Researcher: The site on our target, ribosomal protein bL9 from the Parcubacteria group, mixes greasy side chains with charged ones. How does a helical minibinder cover the first kind while accommodating the second?

The target sequence is MKVILLKAVPKLGQIGEVKDVADGYARNYLLLNHLAALVTSSRLADLRAVVLKRERHSQDTDDSLAHAKKRLAGRRFEIKAKASEQGTLFAGVTNHAISAMLKAEGYIIQPAMIDLPHPLKHTGDHEVVIDFGSLGKATIIVEVGAIETI

The starting binder is SALRRRLARIIRRVPSITDLDELRRLRKALRRLLREVERVEGGPARVEGGTISDPADKMIVLFQILMALLFVKERMDEVARAQRAAQ

Here is the predicted structure of the unmutated complex.
Amino acid sequence: MKVILLKAVPKLGQIGEVKDVADGYARNYLLLNHLAALVTSSRLADLRAVVLKRERHSQDTDDSLAHAKKRLAGRRFEIKAKASEQGTLFAGVTNHAISAMLKAEGYIIQPAMIDLPHPLKHTGDHEVVIDFGSLGKATIIVEVGAIETI
Amino acid sequence: SALRRRLARIIRRVPSITDLDELRRLRKALRRLLREVERVEGGPARVEGGTISDPADKMIVLFQILMALLFVKERMDEVARAQRAAQ
């Protein structure tokens, strides 16, 4: 009986090795204890289906975030806020506000991805880092402008 | 075969990889190899990293590649969770 090892088995082999073993040893020990799996066309088809399903989900997510990172890097965005004549904001611009602005621009960026430990407190240009996790970081420019009413 | 031994070593090494970029590169290489091996008909045939001798060898190699891809996906999830927990 041919089996592939799912774990290291002393005196038999290491994970990922294929061994030809006695049927009783396979059925009563290796397969029963989940130490190995059968190498058959049916098990291959089952494994392929599981892998393809998981890859499709993972690849779609990574591609979307990678496109967002590439398009966002170095871009300028404007947020209007109430400010004093000296340019101090009455309410700071938070990562949630930046997230909402990016969503309005068509980018789904969670507030937790925005590296902003303290709200922006002044008008003008600010460098804001977006953390895409394993895909790395991108920096955008957030221009905070004063609301143009009296 | 050399290919089967190489794939077994890859499967054994994946649980110790902590670099997500290395895991992504490995996943990409394994996907490429999977497509190449799937196209093999009869035998023997040359593929990246070795030779497929016959249909039984092809089935074993396909099984090993799919196991490796599964382990890479699980390991990527583990590393990502560990990075979030450390923040």

Modeller: Every structure and binding effect I describe is a prediction, with no measurement behind it. Each mutant is compared with the parent sequence, meaning the best design so far.

Researcher: Binder Arg12, in helix 1, touches target Gln14 and Ile15. Is Arg12Lys likely to harm binding?

Modeller: No, it is likely neutral. Lysine keeps the charge and still reaches Ile15, so the Gln14 contact appears dispensable.

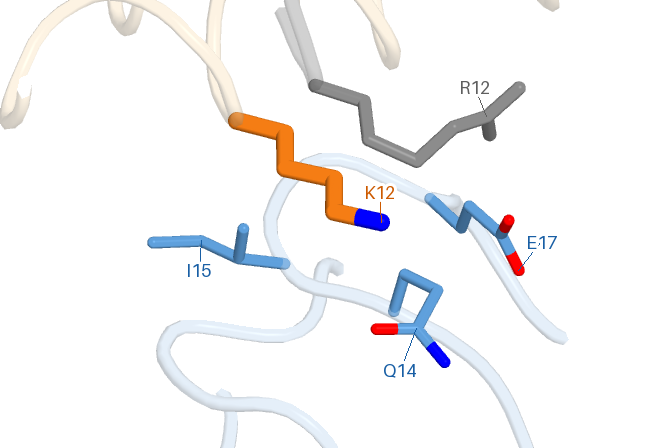
Arg12Lys near target Gln14, Ile15 and Glu17, with the old side chain gray, the new one orange and target residues blue. In every panel, a dashed line is a polar contact in that particular model; the description keeps to bonds found in a majority of the models.

Researcher: In binder helix 2, Leu20 touches target Ser134 and Arg24 hydrogen-bonds to it. Tell me whether Leu20Asp with Arg24Val affects binding.

Modeller: It doesn't appear to in the predictions. Both leave Ser134, but Asp20 meets target His67 and forms a salt bridge with Arg71, which Val24 grazes. The new contacts may offset the old.

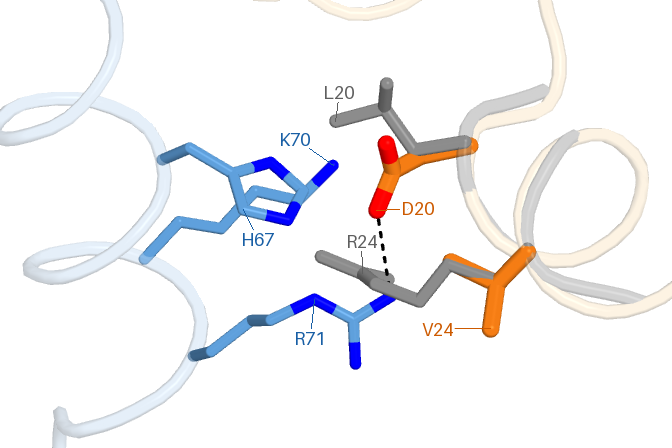
Leu20Asp and Arg24Val near target His67, Lys70 and Arg71, with the old binder laid onto the new pose.

Researcher: Binder Glu38, also in helix 2, forms a salt bridge with target Arg48. Is binding worse or better with Glu38Gln?

Modeller: Neither, as modelled. The uncharged glutamine hardly reaches Arg48, suggesting that this bridge contributes little.

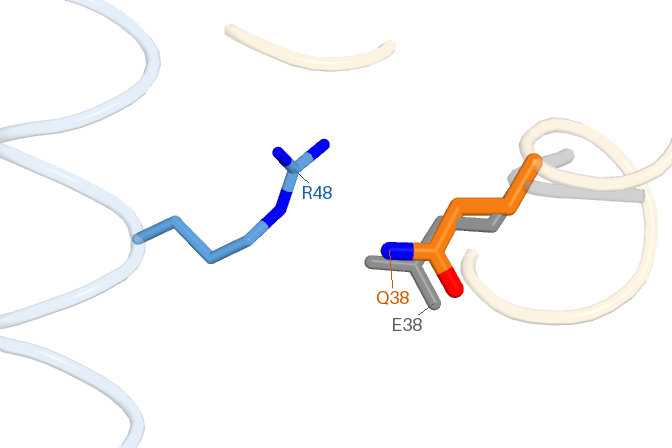
Glu38Gln beside target Arg48.

Researcher: Binder Arg31 in helix 2 pairs with target Glu55, while Leu69 in helix 3 touches Val51 and Glu55. Are Arg31Lys and Leu69Asp together likely to be harmful?

Modeller: No, likely neutral. Lys31 keeps the salt bridge, and Asp69 only brushes Val51. Binder Arg27 switches from target Asp62 to Glu55, and binder Asp77 pairs with Arg54, perhaps compensating. The parent sequence stays.

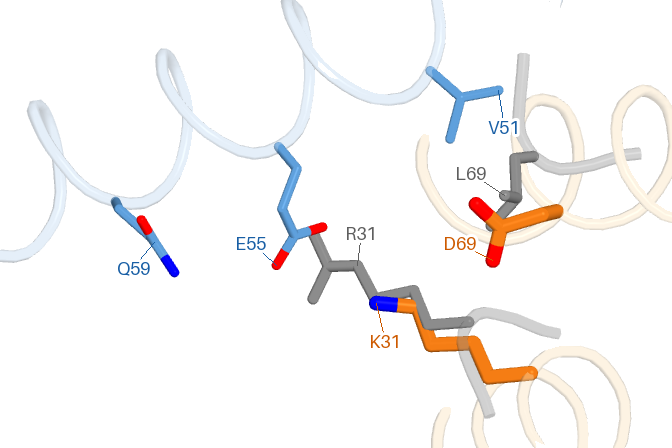
Arg31Lys and Leu69Asp near target Val51, Glu55 and Gln59.

Researcher: Binder Lys73, in helix 3, lies against target Arg54 and Ser58. Tell me whether Lys73Phe affects binding.

Modeller: It seems to: predicted binding improves, and this becomes the parent sequence. Phe73 keeps those neighbours and adds Glu55, while binder Asp77 gains a salt bridge to Arg54. The ring probably covers the nonpolar stems of these charged side chains, and it removes a positive charge beside Arg54.

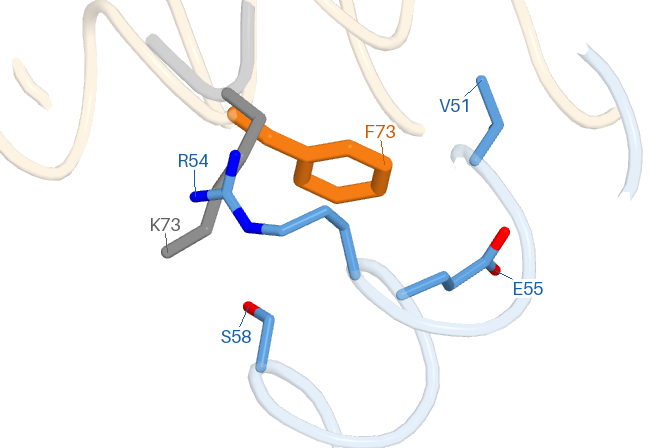
Lys73Phe among target Val51, Arg54, Glu55 and Ser58.

Researcher: Earlier in helix 3, binder Met59 touches target Val39, Thr40 and Ser41, and Phe63 touches Ile4, Val39, Arg43, Leu44 and Leu47. Is binding worse or better with Met59Ile plus Phe63Met?

Modeller: Better, by prediction, so both are carried forward. Ile59 sits against Val39 and Leu44, and Met63 against Val39, Arg43 and Leu44. Binder Leu70 also reaches target Val50. A compact branched residue and a flexible one may fit this greasy patch more comfortably, though neither can be credited alone.

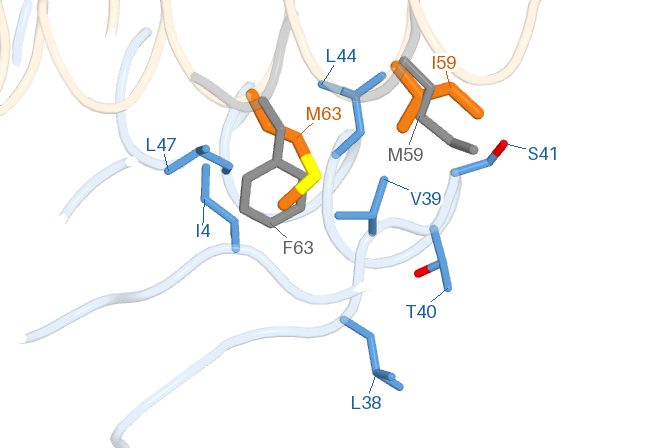
Met59Ile and Phe63Met near target Ile4, Val39, Thr40, Ser41, Leu44 and Leu47.

Researcher: With binder Ile59 now against target Val39 and Leu44, is Ile59Gln likely to be harmful?

Modeller: Yes, likely harmful, so isoleucine stays. Gln59 touches Val39 and Thr40 and hydrogen-bonds to Ser41, but leaves Leu44. Binder Arg24 also loses a salt bridge to target Asp62. The new hydrogen bond probably cannot repay the lost hydrophobic cover.

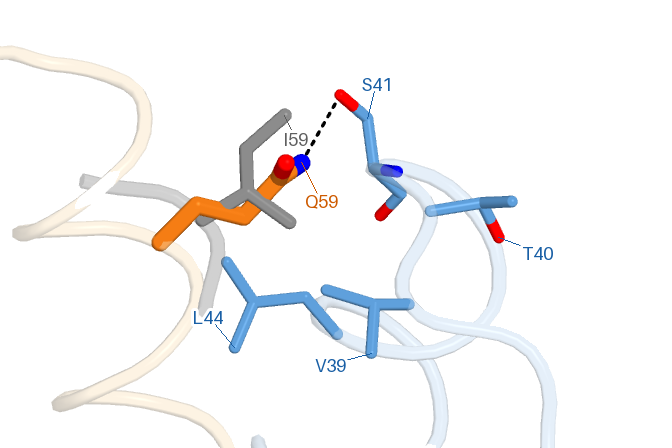
Ile59Gln near target Val39, Thr40, Ser41 and Leu44.

Researcher: Binder Ile60 touches target Val18 and Val39, and Phe73 covers Arg54, Glu55 and Ser58. Tell me whether Ile60Glu with Phe73Leu affects binding.

Modeller: It doesn't appear to in the model, and neither is kept. Glu60 retains both valines and forms a salt bridge with target Lys2, though binder Arg4 now lies near that like charge. Leu73 still covers Arg54 and Glu55. A ring may be unnecessary there, unless the mutations offset each other.

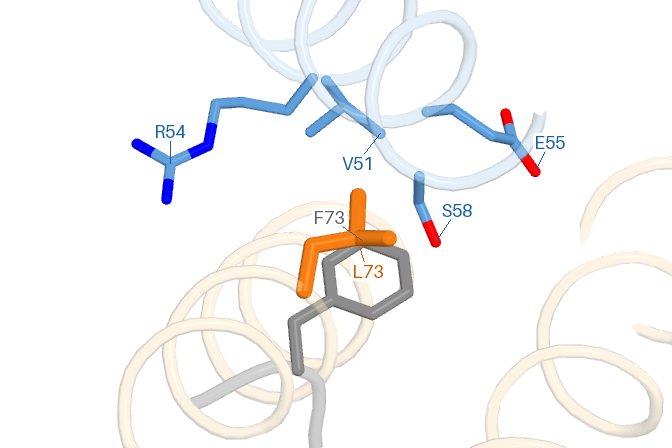
Phe73Leu among target Val51, Arg54, Glu55 and Ser58.

Researcher: Binder Ile60 rests on those target valines, and Leu69 on Val51. Is binding worse or better with Ile60Phe and Leu69Met?

Modeller: It is predicted to be worse, so both are dropped. Phe60 keeps the valines and adds Lys2, and Met69 keeps Val51. Elsewhere, binder Leu70 loses target Val50 and Phe73 loses Ser58, but Met63 and Leu66 gain contacts. These changes don't clearly explain the result or single out either mutation.

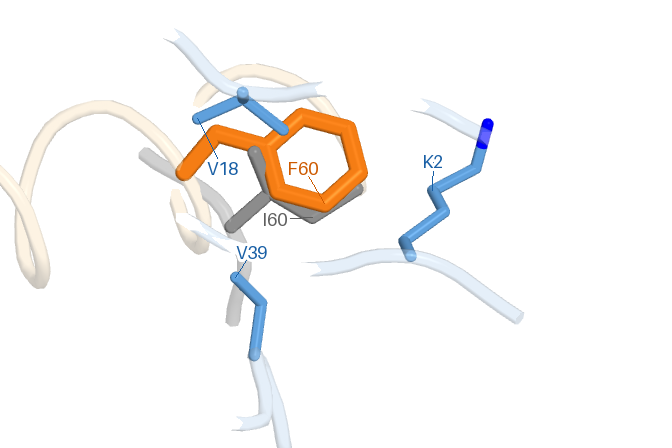
Ile60Phe near target Lys2, Val18 and Val39.

Researcher: Binder Arg31 pairs with target Glu55, and Met67 in helix 3 touches Ile4 and Leu6. Is Arg31Lys with Met67Ile likely to be harmful?

Modeller: No, likely beneficial, and this is the new parent sequence. Lys31 preserves the salt bridge. Ile67 keeps Ile4 and Leu6 and adds Leu47, which binder Met63 now reaches too. Tighter hydrophobic packing is a plausible cause, but neither mutation is tested alone.

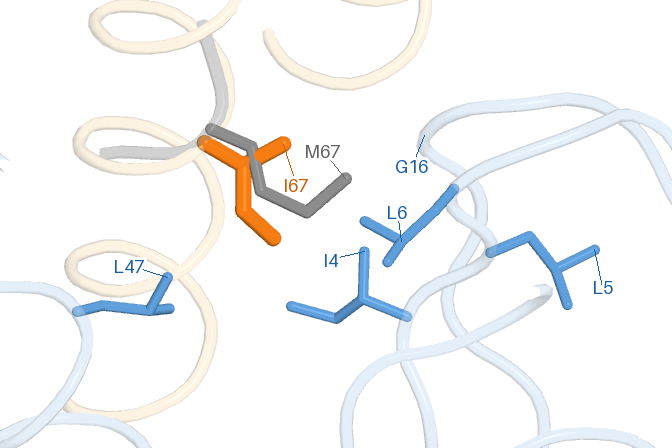
Met67Ile near target Ile4, Leu5, Leu6, Gly16 and Leu47.

Researcher: Binder Lys28 in helix 2 has no steady partner, while Gln64 in helix 3 hydrogen-bonds to the backbone of target Gly16. Tell me whether Lys28Arg with Gln64Met affects binding.

Modeller: No effect is predicted. Arg28 stays free, and Met64 exchanges the hydrogen bond for contact with target Val18, apparently an even trade.

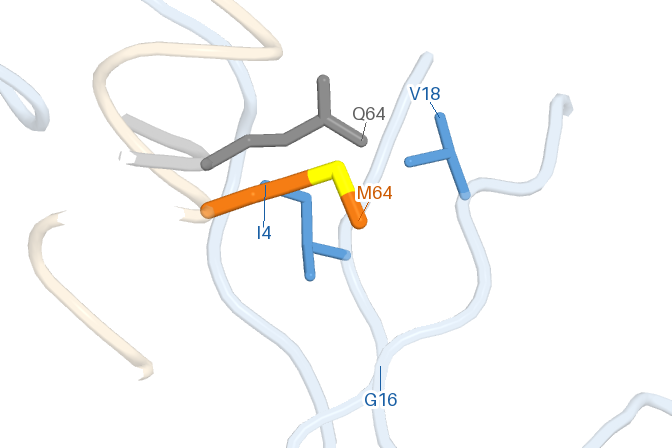
Gln64Met near target Ile4, Gly16 and Val18.

Researcher: In helix 3, binder Leu62 touches target Leu44, and Asp77 pairs with Arg54. Is binding worse or better with Leu62Met and Asp77Glu?

Modeller: Neither; it is computed to be unchanged. Met62 still meets Leu44, and Glu77 still bridges to Arg54, probably because each keeps the chemistry its partner needs.

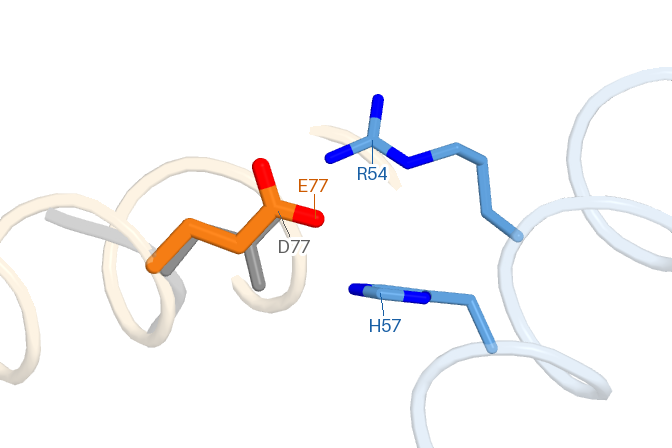
Asp77Glu near target Arg54 and His57, with the old binder laid onto the new pose.

Researcher: Binder Ile11, in helix 1, touches target Ile15 and Gly16, and Lys28 is unpartnered. Is Ile11Met with Lys28Arg likely to be harmful?

Modeller: No, likely neutral. Met11 keeps only Gly16, and Arg28 skims target Ser134. Binder Arg12 gains a hydrogen bond to the Ile15 backbone while Ile60 loses target Lys2 and Val39, so gains and losses may cancel.

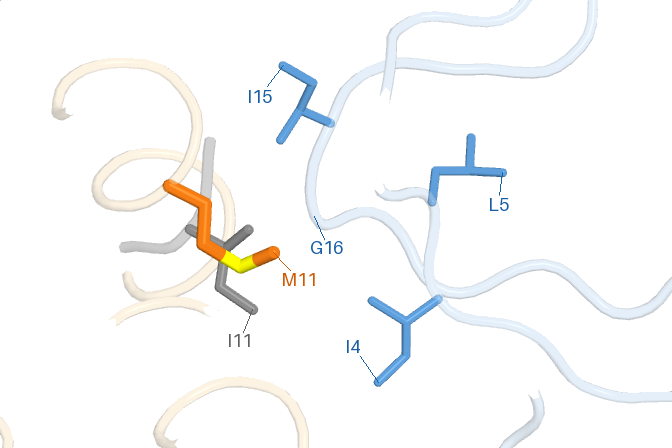
Ile11Met near target Ile4, Leu5, Ile15 and Gly16.

Researcher: Tell me whether Lys28Arg alone, at that unpartnered binder position, affects binding.

Modeller: The predictions suggest not. Arginine carries the same charge and finds no lasting contact either.

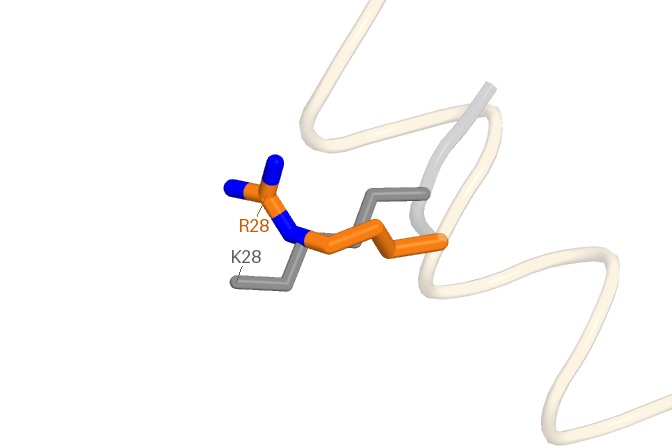
Lys28Arg, with no target residue close enough to be drawn.

Researcher: Binder Gln64 bonds to the target's Gly16 backbone, and Glu74 in helix 3 grazes Arg54. Is binding worse or better with Gln64Met and Glu74Gln?

Modeller: Neither, as modelled. Met64 only brushes target Ile4 and Gly16, and Gln74 has no steady partner. Even without the Val18 contact, the hydrogen bond seems expendable.

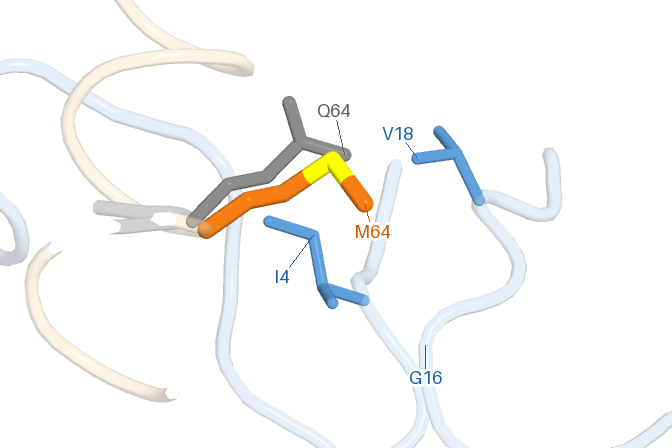
Gln64Met beside target Ile4, Gly16 and Val18.

Researcher: Neither binder Lys28 nor Val61, in helix 3, steadily touches the target. Is Lys28Arg with Val61Ile likely to be harmful?

Modeller: No, likely neutral. Arg28 just reaches target Ser134, and Ile61 stays clear of the interface. Binder Ile59 loses target Leu44 without evident cost, so that contact alone may not explain its advantage over glutamine.

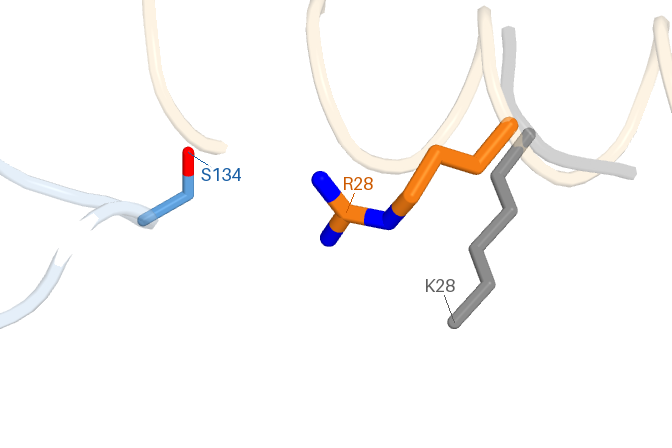
Lys28Arg near target Ser134.

Researcher: Binder Gln83, near the end of helix 3, also lacks a steady contact. Tell me whether Gln83Glu affects binding.

Modeller: It doesn't appear to in the model. The new charge is probably too far from the target to matter.

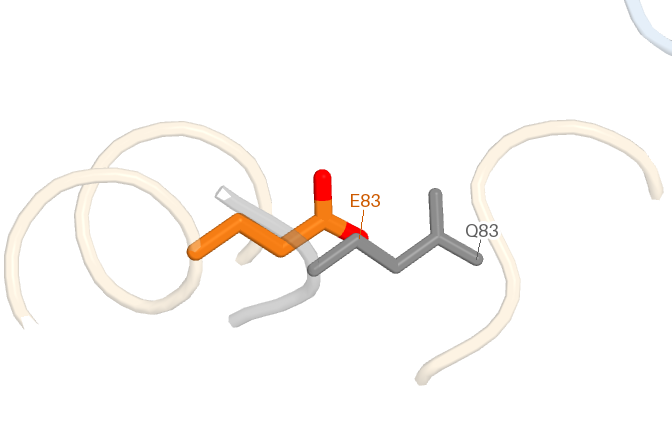
Gln83Glu, with no target residue near enough to be drawn.

Researcher: Which design is best overall?

Modeller: The parent sequence carrying Arg31Lys, Met59Ile, Phe63Met, Met67Ile and Lys73Phe. It is predicted to bind far better than the start, with a confidently modelled interface.

Its sequence is SALRRRLARIIRRVPSITDLDELRRLRKALKRLLREVERVEGGPARVEGGTISDPADKIIVLMQILIALLFVFERMDEVARAQRAAQ

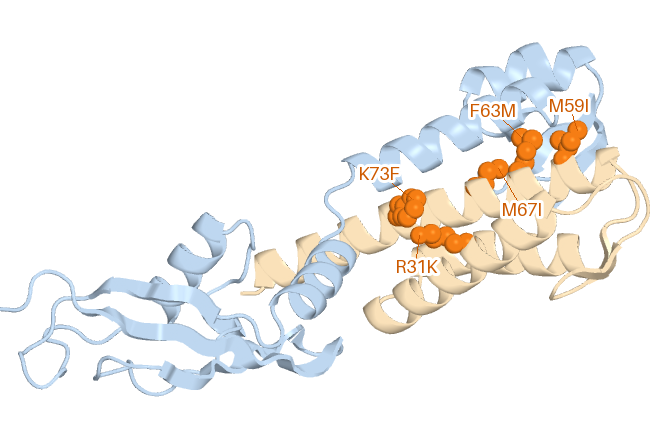
The whole final complex, with the target pale blue, the binder pale orange and side chains that differ from the start as orange spheres.

Researcher: What does this target want from a binder?

Modeller: The predictions favor a hydrophobic face on binder helix 3. Ile59, Leu62, Met63 and Ile67 cover the target patch of Ile4, Leu6, Val39, Leu44 and Leu47, with Ile60 on Val18 and Val39. Leu66, Leu69 and Leu70 continue to the region around target Val51, while Phe71 and helix 1 meet Ile15. At binder position 73, a sizeable nonpolar side chain is favored over lysine against target Arg54 and Glu55.

Around this face, binder Lys31 pairs with target Glu55 and Asp77 with Arg54, and both positions seem to accept either length of like-charged side chain. The polar contacts of binder positions 24, 38 and 64 look replaceable, and conservative changes away from the interface gain nothing. The predictions advise against glutamine at binder position 59, despite its hydrogen bond, and against combining Phe60 with Met69.